Side-chain swaps in a nanobody against a PepSY domain-containing protein

The starting design was a 125-residue nanobody (VHH), modelled against a PepSY domain-containing protein from Alphaproteobacteria. Structures were computed, and every statement about binding rests on a prediction for the interface, with nothing measured.

Target sequence: MTEATEQTRRFSVQARHVDAHHARVLEETSFEAAAVAYAEEFGLPFADEHEMSVVVRDLDNGHQHSFRIDLDTGDTTATG

Starting nanobody: QVQLQESGGGLVQPGGSLRLSCAASGFTFSIRGMGWFRQAPGKEREFVAASNLRIGRTNYADSVKGRFTISTDNAKNTVYLQMNSLNSGDTAVYYCAARVRPAKGLRHPSAYDYWGQGTQVTVSS

Co-folded model of the target and the binder:
């Protein structure tokens, strides 16, 4: 069997400037993957903004990282 | 499990227009984004346009911005590339691509899981 996949973890993701009750829970393989998936689903269409800042928290251990995401390319930069 | 078929290529004069189509079949519900790339002889495949099919966000290579428009017809599982004000630099084989996962590097071919066979666009006087 050559089709093993990476394990996913549960993450809470939210845009930096919104309350935690607007956060979304995603199952992804990494903090960065969760940030990218969030931006794809909740990034604003047709907005002049080309980037989004998000906070990602691992729901098992509470560790948290922040990212800035390019909404056109999905590319990320860690910001904290 | 996704098949893509491009159509609409051909010969056109400078300043002319073409509309390319990409019909998707198979597990189309899994598609999260689609893009168009092109490749001229002796050059690397380059990004043209992409659409996030979840929220409709689009983006374009600088060389085509304002001239090309990507759009979708969900009832037909089809994505279009309207190409206006064509010039000789647009001559290439145009490829449709689809991805089934969120990805970074969306202007790079490696972000896409499925590809069509390509359709030739030739701009000449």
């Amino acid at each position: 069997m050559t089709e093993a996949t990476e394990q996913t973890r549960r993450f809470s993701v939210q845009a930096r400037h919104v309350d935690a009750h607007h956060a979304r829970v995603l199952e992804e393989t990494s903090f960065e993957a969760a940030a990218v998936a969030y931006a794809e689903e909740f990034g604003l269409p047709f907005a002049d903004e080309h980037e989004m800042s998000v906070v990602v928290r691992d729901l098992d251990n509470g560790h948290q990282h922040s990212f800035r995401i390019d909404l056109d390319t999905g590319d990320t930069t860690a910001t904290g | 499990q996704v098949q893509l078929q491009e159509s609409g290529g051909g010969l056109v004069q400078p300043g002319g227009s073409l509309r390319l189509s990409c019909a998707a079949s198979g597990f189309t519900f899994s598609i999260r984004g689609m893009g168009w790339f092109r490749q001229a002889p002796g050059k690397e495949r380059e990004f043209v346009a992409a659409s996030n099919l979840r929220i409709g966000r689009t983006n374009y290579a600088d060389s085509v911005k304002g001239r090309f428009t990507i759009s979708t017809d969900n009832a037909k599982n089809t994505v279009y590339l309207q190409m206006n004000s064509l010039n000789s630099g647009d001559t290439a084989v145009y490829y449709c691509a689809a991805r089934v996962r969120p990805a970074k590097g969306l202007r790079h071919p490696s972000a896409y899981d499925y590809w069509g066979q390509g359709t030739q666009v030739t701009v000449s006087s």

Numbering runs sequentially along each chain rather than by an antibody scheme. The nanobody sat on an acidic surface made of helical residues and a nearby loop. R32 in CDR1 and R99 in CDR3 formed salt bridges with target E40. In CDR2, N52 hydrogen-bonded to the E40 backbone, R54 paired with E41, I55 lay against G43, and R57 and N59 reached D72 in the target loop. In CDR3, P102 rested on target A37, K104 paired with E32, and G105, L106 and R107 ran alongside T73.

Each variant was made from the best design so far, called the parent, and compared with it. All swaps were in the nanobody.

Variant 1. N59→K was predicted to come out far behind the parent. In CDR2, N59 had rested against target D72 and hydrogen-bonded to its backbone, whereas the lysine variant could not be placed reliably. A positive charge beside an aspartate looks attractive, but this site may have needed the short, neutral amide. The swap was dropped.

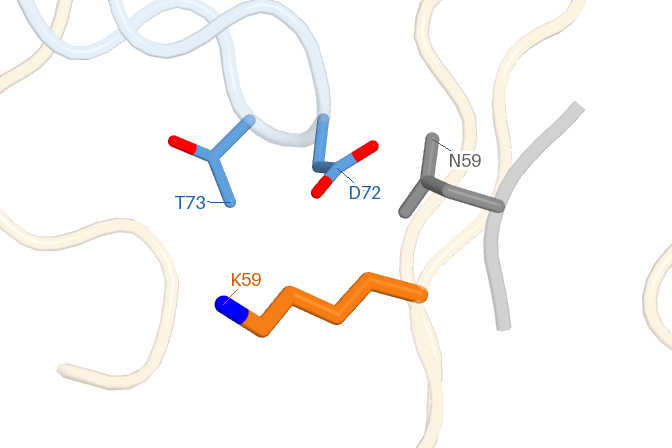
N59→K near target D72 and T73, with the old side chain gray, the new one orange and target residues blue, as in all the close-ups. Each close-up shows one of several predicted models, with close polar atoms joined by dashes; a bond that most other predictions lack is treated as absent in the text.

Variant 2. With R54→M, the interface was predicted to bind better. This CDR2 residue gave up its salt bridge with target E41 and lay against E40 instead. N52 moved its hydrogen bond from the E40 backbone to the side chain, and I55 gained contact with E40 and L71, while R57 lost its bond to L44 and K104 left G74. A flexible, nonpolar methionine may have let the loop settle more snugly, outweighing the lost charge pair. This became the parent.

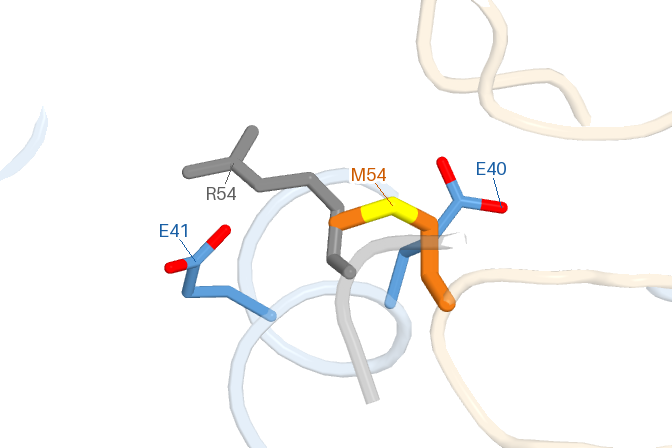
R54→M beside target E40 and E41.

Variant 3. Carrying R101→Y and L106→V in CDR3, the modelled complex appeared far less stable than the parent. R101 had only grazed target E40, but L106 had covered T73 and G74 and made a backbone hydrogen bond with T73. No dependable pose emerged. The shorter, branched valine may have fitted poorly, though its effect could not be separated from the tyrosine's. Neither was kept.

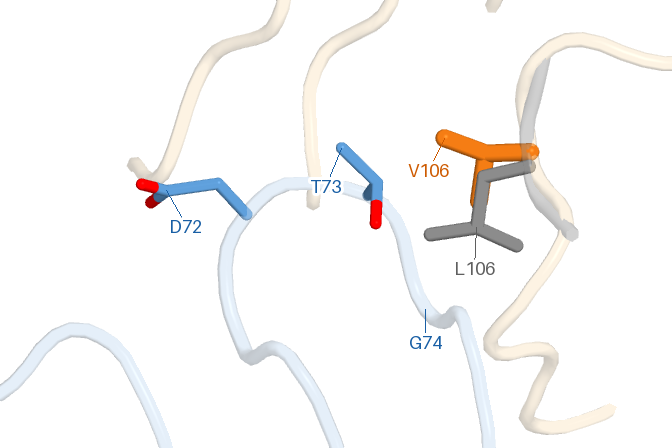
L106→V near target D72, T73 and G74, with the variant laid onto the parent's pose.

Variant 4. N59→D was expected to fall far behind the parent. N59 now lay against target D72 and T73, and the aspartate variant had no trustworthy placement. Repulsion from D72 may have contributed, but lysine had also fared badly, suggesting a preference for the neutral amide over either charge. N59 stayed.

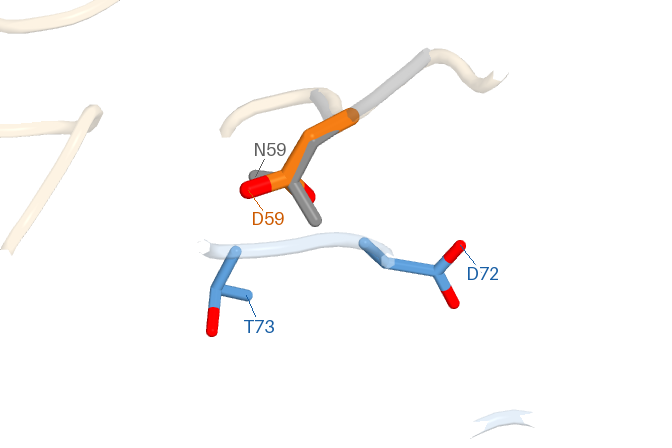
N59→D near target D72 and T73, overlaid on the parent's pose.

Variant 5. For R57→N with G105→R, predicted binding improved. In CDR2, R57 had formed a salt bridge with target D72, touched L71 and bonded to the backbone of F46, A47 and E49. The shorter N57 hydrogen-bonded to D72 and the A47 backbone while nestling against A47 and L71. In CDR3, R105 lost glycine's backbone bond with G74 and only brushed T73, G74 and D75. Contacts of I55 with E40 and K104 with T76 also lapsed. A compact amide may have suited the space at 57, or arginine at 105 the acidic surroundings, but neither swap was isolated. Both were carried forward.

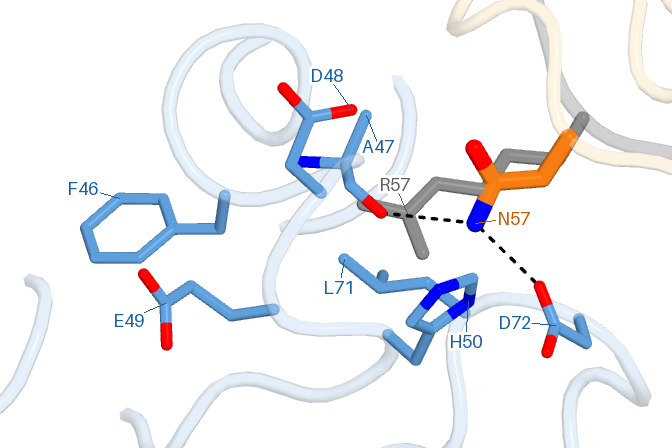
R57→N among target F46, A47, E49, L71 and D72.

Variant 6. With M54→F and R105→G, the computed complex looked far less stable than the parent and had no well-defined pose. M54 had lain against target E40, while R105 had made only glancing contact around G74. Earlier parents had accommodated glycine at 105, which cast suspicion on the rigid phenyl ring without establishing it as the cause. Both swaps were discarded.

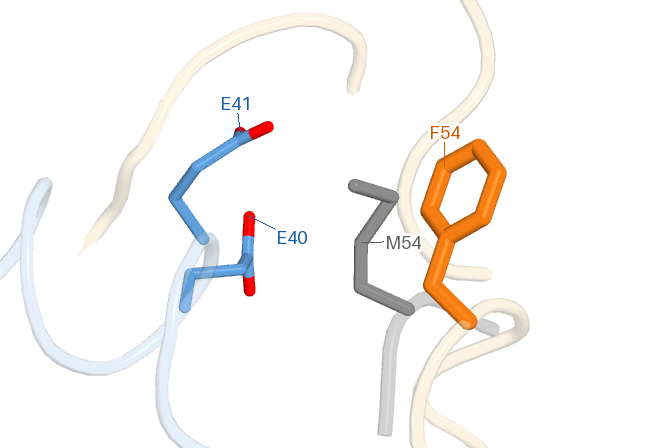
M54→F near target E40 and E41, laid onto the parent's pose.

Variant 7. K104→F with L106→G was predicted to finish far behind the parent. The nanobody shifted on the target. F104 abandoned lysine's salt bridge with target E32 and lay among E40, G43, L44, A47 and L71. G106 had no side chain to cover T73 and G74, and its backbone bonded with D72 instead of T73. R32 lost its packing on E40 and its bridge to E41, and N52 reverted to the E40 backbone. The new nonpolar contacts apparently did not repay the rearrangement, and the pair was dropped.

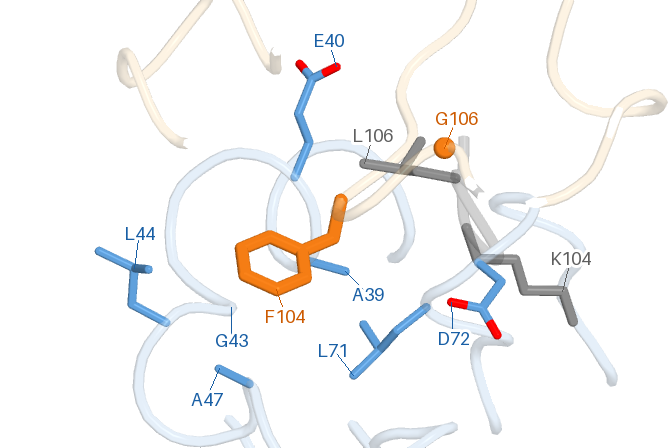
K104→F and L106→G with target E40, G43, L44, A47, L71 and D72, the parent laid onto the new pose.

Variant 8. The R107→E interface was predicted to bind worse. R107, in CDR3, had hardly touched target T73, but glutamate placed a negative charge close to D75. Repulsion was the likely cost, so charge seemed to matter even where direct contact was light. R107 was retained.

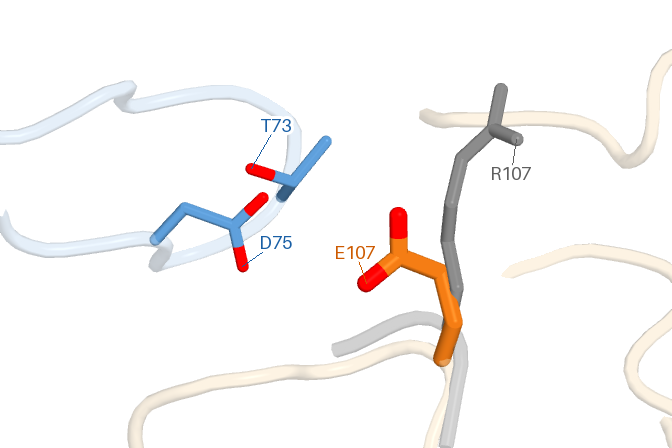
R107→E beside target T73 and D75.

Variant 9. Carrying R101→N and P102→F, the complex appeared far less stable in the prediction, and its pose was uncertain. R101 had been at the fringe of target E40, and P102 had sat on the helix at V36 and A37. Replacing proline could have loosened CDR3 or crowded the helix, while losing arginine removed a positive charge from an acidic neighborhood. Either might have been responsible, and neither swap was kept.

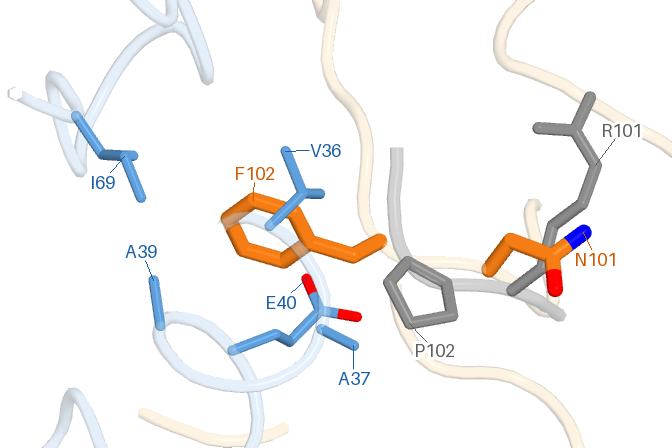
P102→F and R101→N near target V36, A37 and E40, overlaid on the parent's pose.

Variant 10. R32→H with A103→I was expected to land far behind the parent. R32 had bridged to both target E40 and E41, whereas A103 had only skimmed V36 and G74. The variant gave no reliable pose. Histidine, shorter and mostly neutral, would be unlikely to sustain those salt bridges, though the bulkier isoleucine might also have interfered. The parent was unchanged.

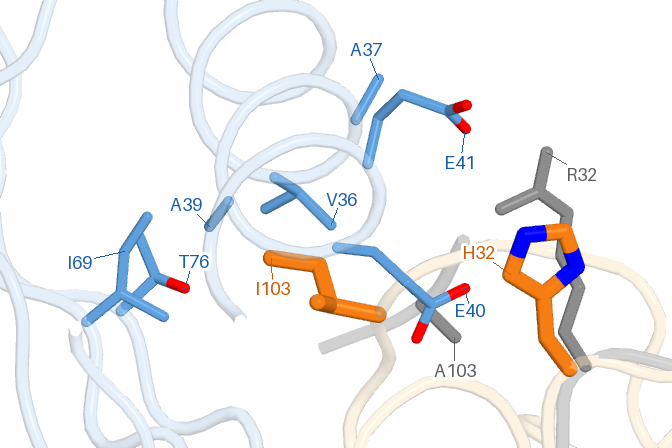
A103→I and R32→H near target V36, A37, E40 and E41, laid onto the parent's pose.

Variant 11. For L106→W, the modelled interface bound better. Tryptophan kept the backbone bond with target T73 and extended leucine's coverage of T73 and G74 to L71 and D72. M54 gained contact with E41, I55 with E40 and P102 with A33, although K104 lost its salt bridge to E32. The broad indole ring probably buried more of the target loop than leucine could. This became the parent.

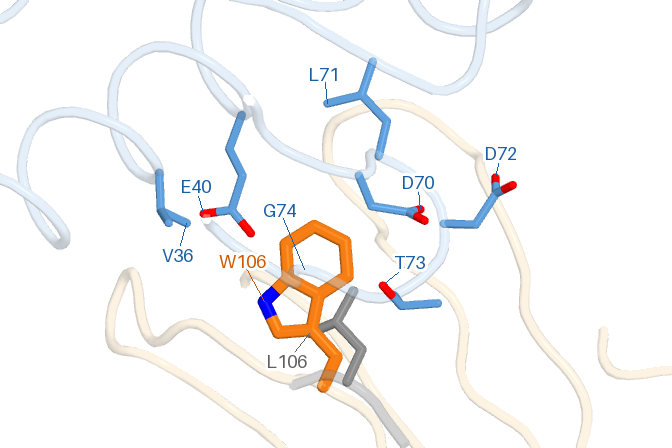
L106→W against target L71, D72, T73 and G74.

Variant 12. Carrying I55→L, the predicted complex appeared about as stable as the parent. Leucine kept this CDR2 position's contacts with target E40, G43 and L71 but missed L44, and N57 no longer rested on A47. The patch seemed to accept either aliphatic shape. With no gain, I55 stayed.

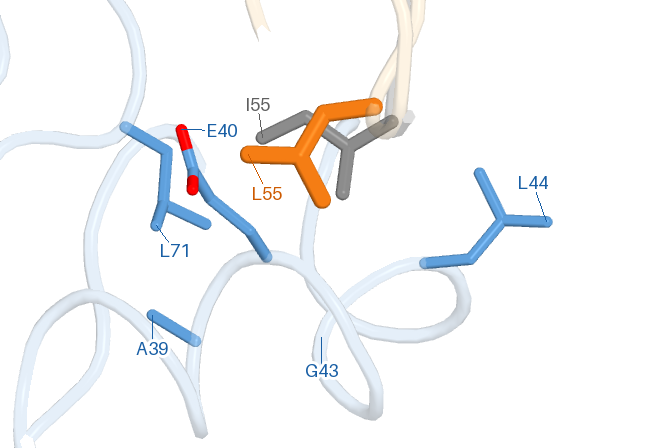
I55→L among target E40, G43, L44 and L71.

Variant 13. P102→V with A103→G was predicted to trail the parent by a wide margin. P102 had fitted against target A33, V36 and A37, with A103 just reaching V36, and the variant could not be positioned with confidence. Losing proline and adding glycine could both make CDR3 floppier, although their separate effects were unknown. The pair was dropped.

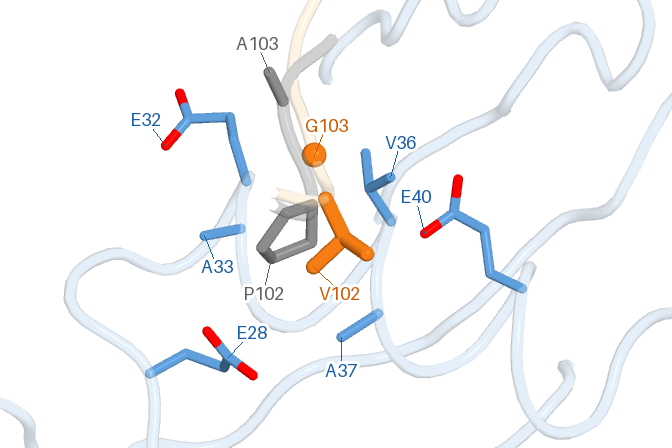
P102→V and A103→G near target A33, V36 and A37, overlaid on the parent's pose.

Variant 14. With Y114→G, predicted binding was essentially unchanged. Neither residue at this CDR3 position made sustained contact with the target, which probably explains why removing a whole ring mattered so little to the interface. The swap was not adopted.

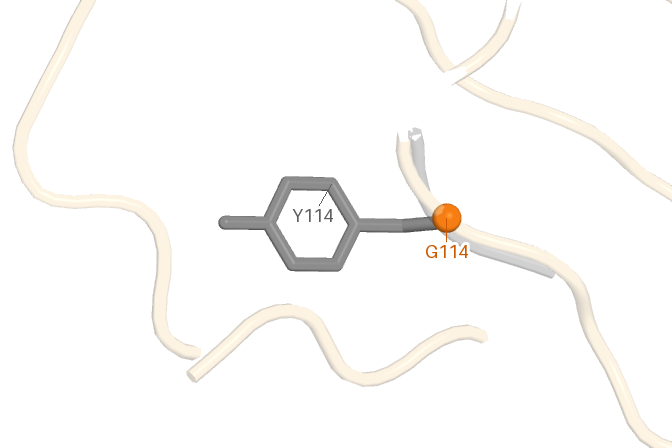
Y114→G, with no target residue close enough to be drawn.

Variant 15. Carrying I55→L and R105→Y, the computed complex looked about as stable as the parent. L55 again missed target L44, and N57 lost its packing on A47. Y105 kept the backbone bond with G74 that R105 made in this parent and added contact with D75, while K104 regained its bridge to E32. Since I55→L alone had been neutral, position 105 seemed not to require a positive charge. Neither swap was carried forward.

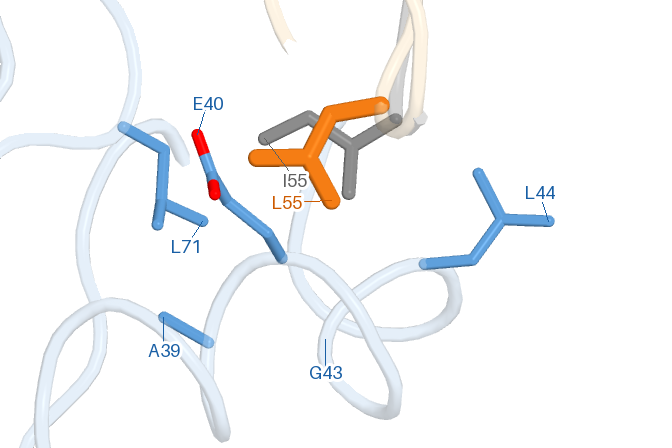
I55→L with target E40, G43, L44 and L71.

Variant 16. N52→L was expected to come out far behind the parent. Leucine still touched target E40 but could not replace asparagine's hydrogen bond. M54 lost E40 and E41, and I55 left L71 while gaining A47. K104 recovered its bridge to E32, to no evident benefit. The amide probably both satisfied the E40 carboxylate and held CDR2 in register, and N52 was retained.

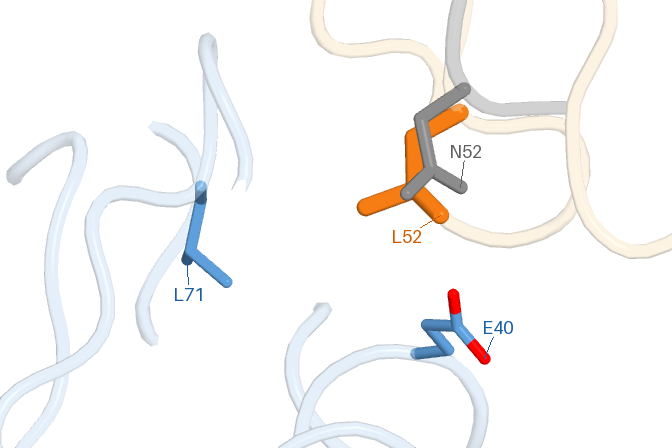
N52→L near target E40 and L71.

Variant 17. For N59→Y, the interface was predicted to bind far worse. Tyrosine lay against target D72 as asparagine had, but R32 lost its bridge to E41, M54 left E41, and N57 slipped off A47. The local contact did not explain the drop, though the larger ring may have nudged the binder out of place. This swap was also dropped.

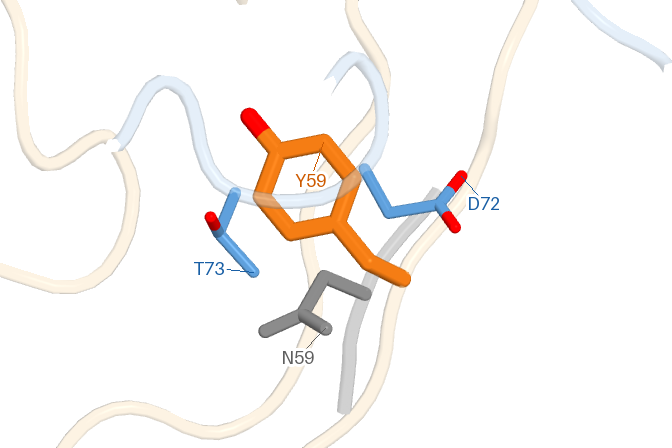
N59→Y beside target D72 and T73.

The best design overall was variant 11, carrying R54→M, R57→N, G105→R and L106→W. Its interface was modelled with confidence and predicted to be far better than the starting one.

Final nanobody: QVQLQESGGGLVQPGGSLRLSCAASGFTFSIRGMGWFRQAPGKEREFVAASNLMIGNTNYADSVKGRFTISTDNAKNTVYLQMNSLNSGDTAVYYCAARVRPAKRWRHPSAYDYWGQGTQVTVSS

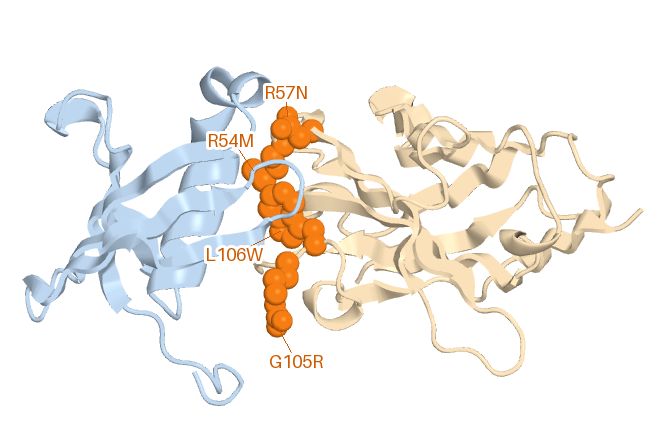
The whole final complex, with the target pale blue, the nanobody pale orange and side chains that differ from the start as orange spheres.

For this target, the predictions favored a binder that grips both the helix around E40 and the L71–G74 stretch. Target E40 was held by a hydrogen-bonding amide at binder position 52 and by arginines at 32 and 99, though neither arginine was tested alone. Around these, the models preferred flexible methionine at 54, isoleucine or leucine at 55, and a broad tryptophan at 106 covering the target loop. Small, neutral amides at 57 and 59 sat by target D72, with the stronger evidence at 59. P102 fitted the helix at A33, V36 and A37, and both paired swaps that removed it fared badly. Positions 105 and 114 looked more permissive.

The predictions argued against charge or bulk at 59, a nonpolar residue at 52, an acid at 107 near target D75 and, less certainly, shrinking 106. Although the surface is acidic, they did not reward every salt bridge, since each improvement gave one up while gaining close packing.